Student: The target is an inositol monophosphatase from Actinomycetes, possibly just one domain: MIDEVAQILVDAAEIAIRPRFRRLDSSQIQEKAPSDLVTVADREAEQLISRGLLKVLDIPVVGEESAAEDPSCLSALSAQSCWVVDPIDGTSNFVAGRREYAVMVAGVREH

The starting minibinder is: RPTLEPLPAVTPDNVSDLQGEEDAAIVRRIVDKFRELFPDISRMTIFLFRFGDQLIAVIEIERN

Structure prediction before any mutation:
Amino acid sequence: MIDEVAQILVDAAEIAIRPRFRRLDSSQIQEKAPSDLVTVADREAEQLISRGLLKVLDIPVVGEESAAEDPSCLSALSAQSCWVVDPIDGTSNFVAGRREYAVMVAGVREH
Amino acid sequence: RPTLEPLPAVTPDNVSDLQGEEDAAIVRRIVDKFRELFPDISRMTIFLFRFGDQLIAVIEIERN
């Protein structure tokens, strides 16, 4: 399971994140709030990762971008199990062309 | 073409054991993020991978 999820993240990064590193223009970057950036890379990667995760384990998915647009998605955090997706942790660094970012997902289980 | 290389898994207690301050800083931020999101975490394991320049993190979280 862990290796399968890691491969999903790599595949999404190869499609949505890596081609855009140091190749974003201003129309592809949005400041949602002060110091809170999102890019087309974040949005596309979140969609790809979410689809892949549901094939691994069909539990609710909470994405950082989806939750910002529709806070009702946050109800999934109360489920017995859920996925939490942050496709680019460190988006400010990514936008600046710095490599101090990670592609990540959490599997959360209540016990 | 790069391969997906596993790194030693870490927990909140041993993040400082990571080679390189950049990776440790990223992982500490991840730990802080999930502790804020889930105040009742009983266990957290961070599985790390390197794919070229890319750090990949898969986190396993257990709540009370």

How does it sit?

Tutor: Its second strand pairs, backbone to backbone, with the target strand running from Val103 to Arg109. Both binder strands pack against the target's first helix, while the binder's helix reaches target Asp86, Asp89, Glu100 and Met104. All structures and binding effects here are computed, with no experimental test.

Student: How does F38D+I61V alter recognition of the target?

Tutor: Predicted recognition worsens, so the starting design stays the parent, our best so far. Val61 keeps isoleucine's contacts, but Asp38 loses the loop phenylalanine's packing on target Leu77, Val84 and Val108. A charge probably suits that oily patch poorly.

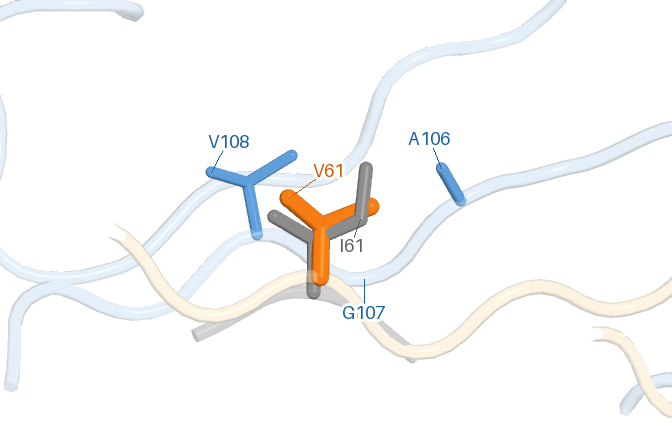
I61V near target Ala106, Gly107 and Val108, with the old side chain gray, the new orange and target residues blue. Each close-up shows one of several predicted models, with close polar atoms joined by dashes; some don't hold up in repeat predictions, and the text doesn't count them.

Student: How does F38L+R63E look for binding?

Tutor: Unremarkable, with predicted binding about unchanged. Leu38 still touches target Val108. Glu63 gives up a hydrogen bond to target Leu77 and sits near the like-charged Glu110, but preserves the strand pairing. The parent stays.

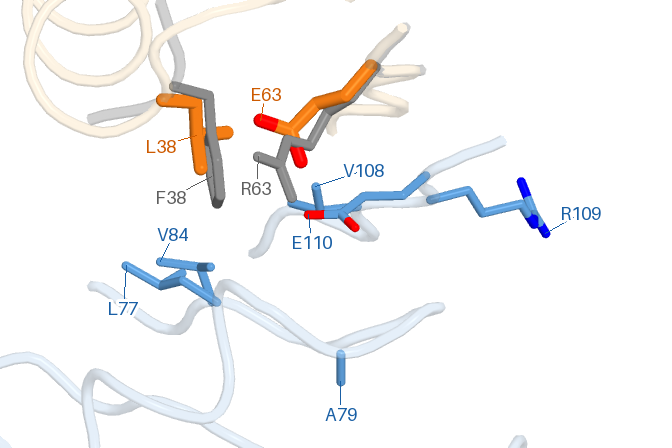
R63E and F38L near target Leu77, Val84, Val108 and Glu110.

Student: Does L4R+I59A reduce binding?

Tutor: No, modelled binding holds, and neither swap is kept. Arg4 retains the loop leucine's packing on target Ala6 and Val10, adding a salt bridge to Asp3 and a hydrogen bond to Gln7. Ala59 loses target Met104, so gain and loss may cancel.

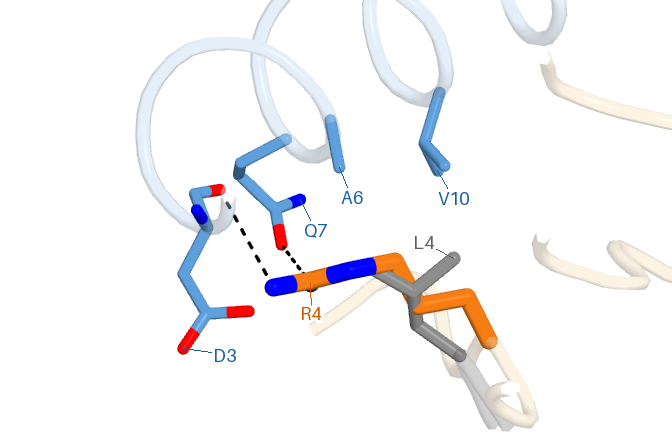
L4R beside target Asp3, Ala6, Gln7 and Val10.

Student: By your best estimate, does A25R strengthen, weaken or preserve binding?

Tutor: Strengthens, by this prediction. The helix alanine makes no lasting contact, whereas arginine reaches target Glu100 and forms a salt bridge, as does binder Arg29. Positive charge seems to suit this acidic loop. This mutant becomes the parent.

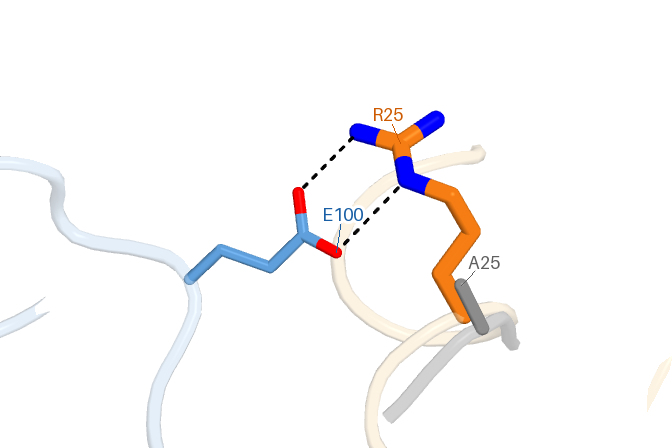
A25R beside target Glu100.

Student: Evaluate I59M+I61S against the parent.

Tutor: It probably matches the parent, which stays. Met59 loses target Met104, and Ser61 trades packing on target Val108 for a hydrogen bond to Gly107's backbone. Both keep their strand pairing, which may explain the tolerance.

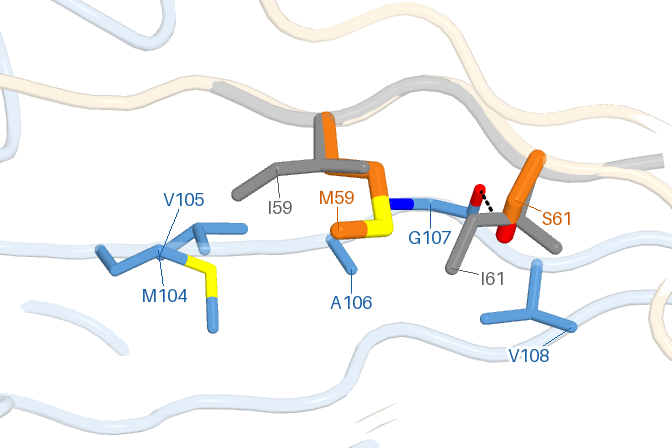
I59M and I61S along target Met104 through Val108.

Student: So if I introduce Q19P+L37I, does binding go down?

Tutor: No, it is expected to hold steady. Neither residue at loop position 19 engages the target, and Ile37 rests on target Leu77 just as leucine does. Neither swap carries forward.

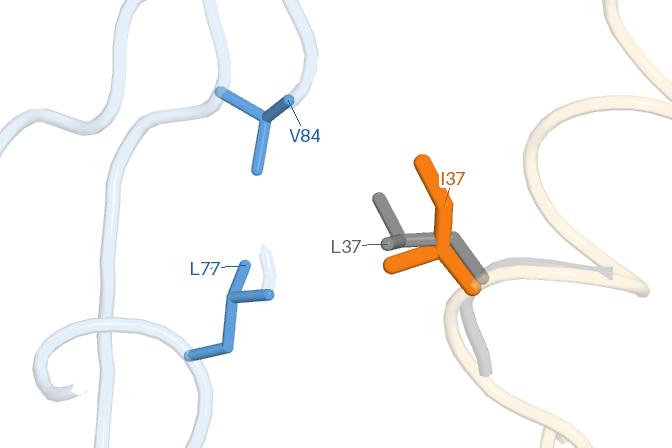
L37I near target Leu77 and Val84.

Student: How does I56L alter recognition?

Tutor: Modelled recognition is essentially unchanged. Leucine loses target Ala6 but still covers Leu9, Val10 and Val103, apparently enough hydrophobic contact for this strand position. Ile56 stays.

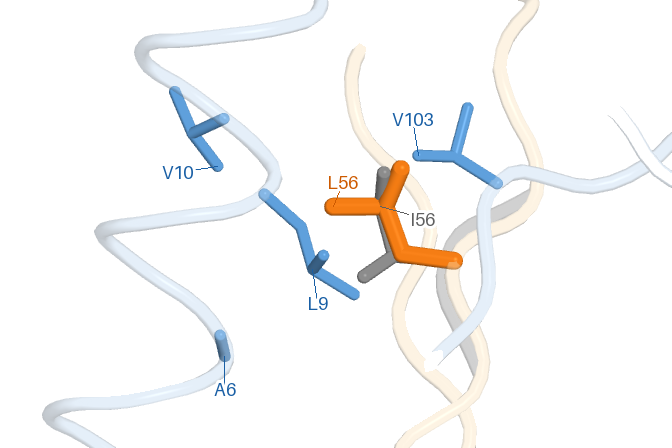
I56L among target Ala6, Leu9, Val10 and Val103.

Student: How does F34L+A57V look?

Tutor: Promising: predicted binding improves, making this the parent. In the helix, Leu34 keeps target Ala106 but loses Val84 and Met104. Val57 retains alanine's strand pairing and contact with target Met104. The contacts don't explain the gain. Valine's preference for strands might help, but neither swap is tested alone.

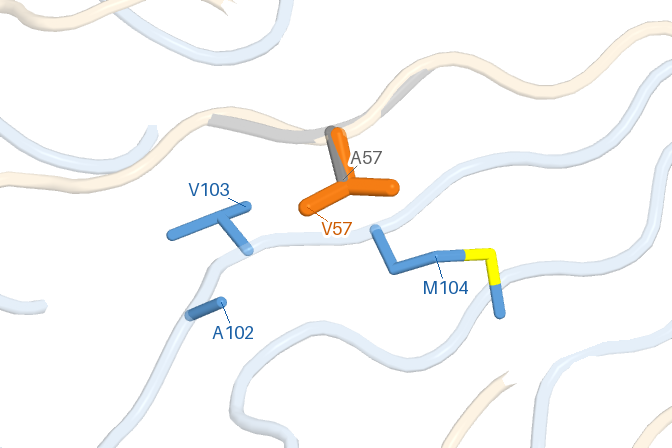
A57V beside target Ala102, Val103 and Met104.

Student: Does G20S+F51Y reduce binding?

Tutor: No, it increases predicted binding, and both swaps join the parent. Loop position 20 stays clear of the target. On the first strand, Tyr51 keeps phenylalanine's packing on target Val10 and Glu14, hydrogen-bonds to Glu14 and reaches Arg18. A hydroxyl plausibly suits this polar edge, though Ser20 could contribute indirectly.

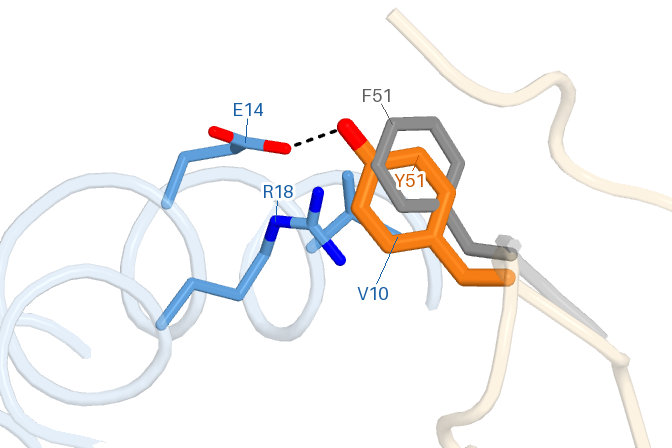
F51Y beside target Val10, Glu14 and Arg18.

Student: What is your estimate for Q19K?

Tutor: It preserves binding, by this prediction. Lysine, like glutamine, finds no stable partner on the target, so its charge presumably has little to act on. The parent stays.

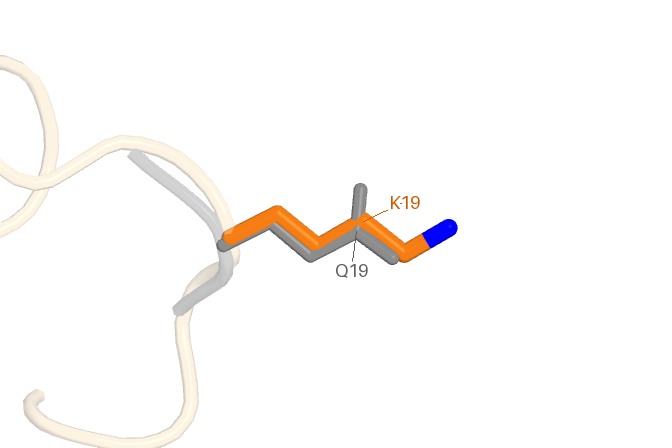
Q19K, with no target residue close enough to draw.

Student: Evaluate F47Y+Q54E against the parent.

Tutor: It probably ties, and isn't adopted. Tyr47 lies on target Ile2 as phenylalanine does. Glu54 keeps glutamine's hydrogen bond to target Tyr101 and adds a salt bridge to Arg18, without a clear predicted benefit.

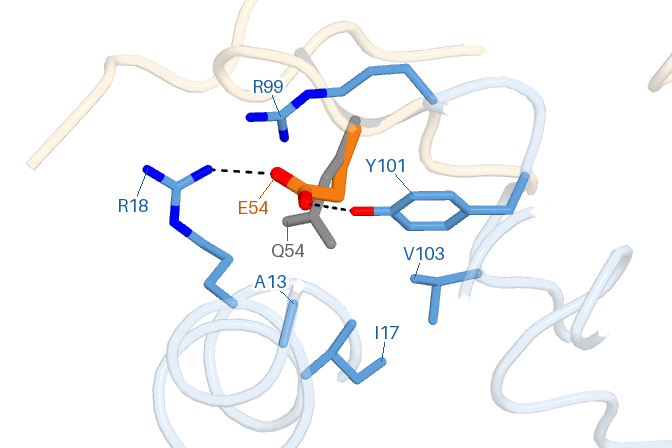
Q54E near target Arg18, Arg99 and Tyr101.

Student: If I introduce L4S+R29K, does binding go down?

Tutor: Yes, predicted binding drops sharply, so both are discarded. Ser4 loses target Ala6 and Val10. Lys29 only grazes target Asp89, with which the parent's arginine forms a salt bridge, and binder Arg25 loses its bridge to target Glu100. Either swap could be responsible, but keeping a charge evidently doesn't guarantee keeping its partner.

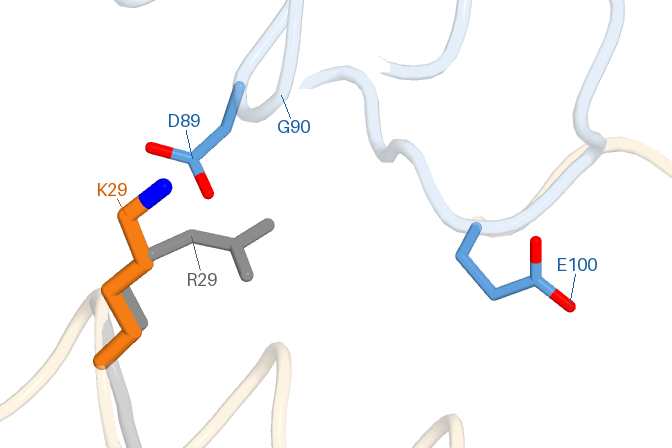
R29K near target Asp89, Gly90 and Glu100.

Student: How does L34N+I59Y alter recognition?

Tutor: It worsens greatly in the prediction, and the parent stays. Polar Asn34 loses leucine's contact with target Ala106. Tyr59 keeps the strand pairing but trades target Met104 for Val105. Alanine and methionine also lose Met104 in mutants that hold up, so I suspect asparagine's polarity or tyrosine's bulk instead.

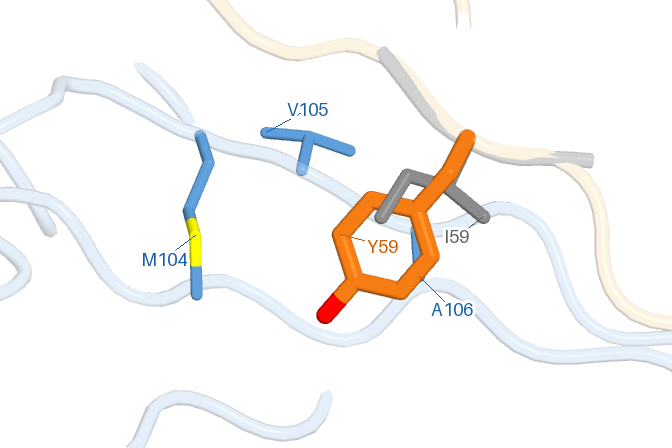
I59Y against target Met104, Val105 and Ala106.

Student: How does V58Y+I61W look?

Tutor: Very poor; modelled binding deteriorates markedly, and neither is kept. Tyr58 leaves target Ala6 and reaches Trp83 and Val105, while Trp61 adds target Ala106. Meanwhile, binder Ile56 loses target Ala6 and Val10, and binder Ile59 loses target Met104. One or both large rings may disturb how the strand sits.

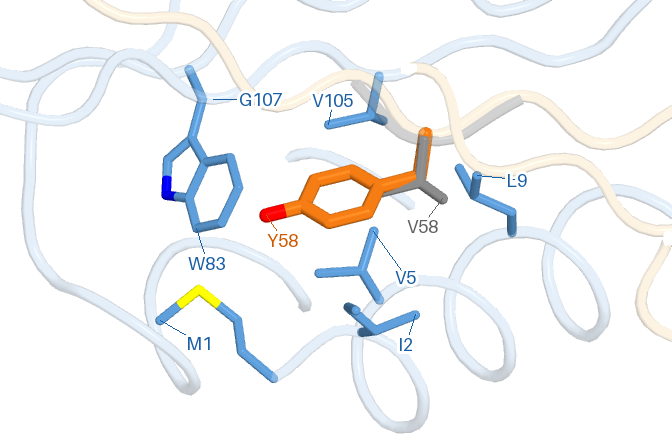
V58Y among target Ile2, Val5, Trp83 and Val105.

Student: Does F38Y+I59A reduce binding?

Tutor: No, predicted binding holds, leaving the parent in place. Tyr38 loses target Val84 but still covers Leu77 and Val108, and hydrogen-bonds to Leu77's backbone. Ala59 again keeps the pairing without target Met104, suggesting that contact is dispensable.

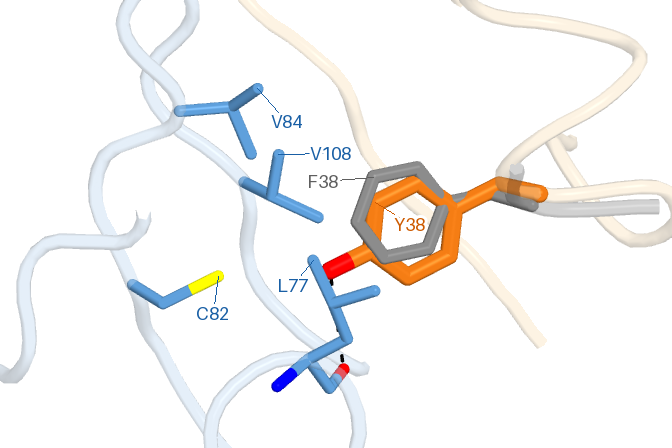
F38Y near target Leu77, Val84 and Val108.

Student: Does L4K+F38L strengthen, weaken or preserve binding?

Tutor: Preserves it, by this prediction, so the parent stands. Leu38 retains only target Val108. Lys4 acts like arginine, bonding to target Asp3 and Gln7 while packing on Ala6 and Val10. Its long carbon chain probably substitutes for leucine in a way serine cannot.

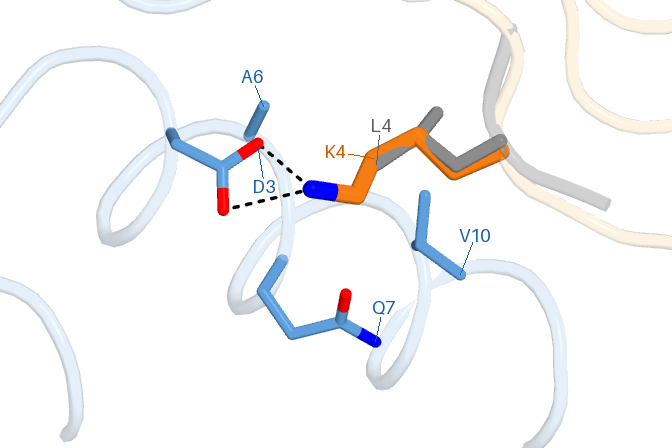
L4K beside target Asp3, Ala6, Gln7 and Val10.

Student: Evaluate Q54E alone.

Tutor: It probably matches the parent, so Gln54 stays. The salt bridge to target Arg18 reappears, and the bond to Tyr101 persists. Perhaps the cost of pulling water off the charges offsets their attraction.

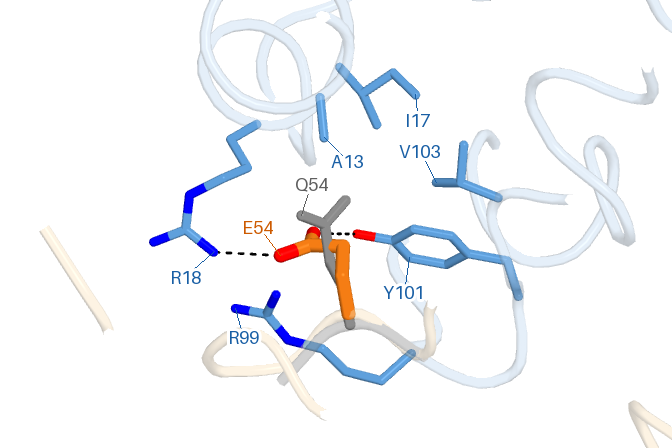
Q54E near target Arg18, Tyr101 and Val103.

Student: If I introduce F47Y alone, does binding go down?

Tutor: No, it holds steady in the model. Either ring covers target Ile2, and unlike at position 51, the hydroxyl finds no target partner. Phe47 stays.

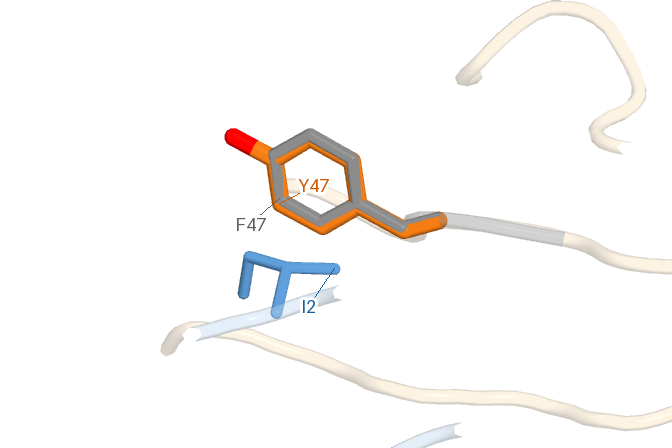
F47Y against target Ile2.

Student: How does F38M+E62D alter recognition?

Tutor: Predicted recognition is about the same, and neither is kept. Met38 loses target Val84 but covers Leu77 and Val108, apparently enough. Asp62 hydrogen-bonds to target His111, whereas glutamate merely brushes Arg109.

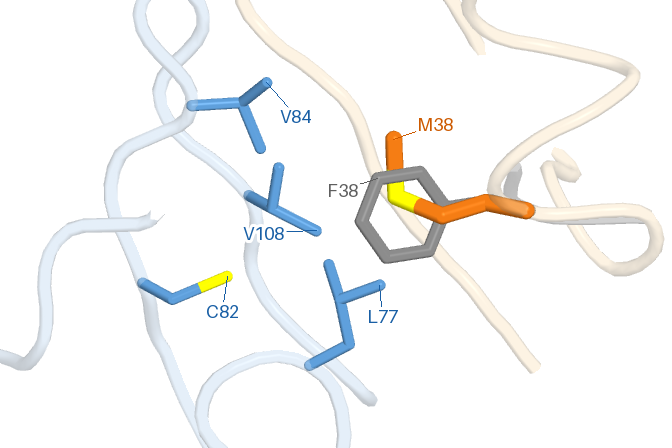
F38M near target Leu77, Val84 and Val108.

Student: Which design comes out best?

Tutor: The one carrying G20S+A25R+F34L+F51Y+A57V, predicted to bind far better than the start, with a confidently modelled interface: RPTLEPLPAVTPDNVSDLQSEEDARIVRRIVDKLRELFPDISRMTIFLFRYGDQLIVVIEIERN

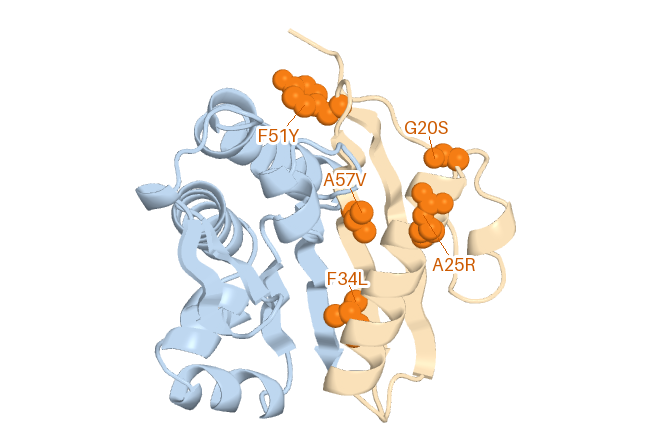
The final complex, with the target pale blue, the binder pale orange and side chains that differ from the start as orange spheres.

Student: So what does this target want from a binder?

Tutor: The predictions favor a strand, binder positions 55 to 63, paired with target Val103 through His111, with modest hydrophobic side chains at 56 to 59 and 61. Smaller residues are tolerated at 59 and 61.

Around that strand, they favor Leu34 against target Ala106, a hydrophobic or aromatic residue at 38 against target Val108, and enough carbon chain at 4 to cover target Ala6 and Val10. Binder Arg25, Arg29 and Lys33 complement target Glu100, Asp89 and Asp86, while Tyr51 suits target Glu14 and Arg18.

They disfavor large rings at 58, 59 and 61, short polar residues at 4, 34 and 38, and lysine at 29, though each appears only in a double mutant. Extra polar contacts from 4, 54 or 62 bring no clear predicted gain.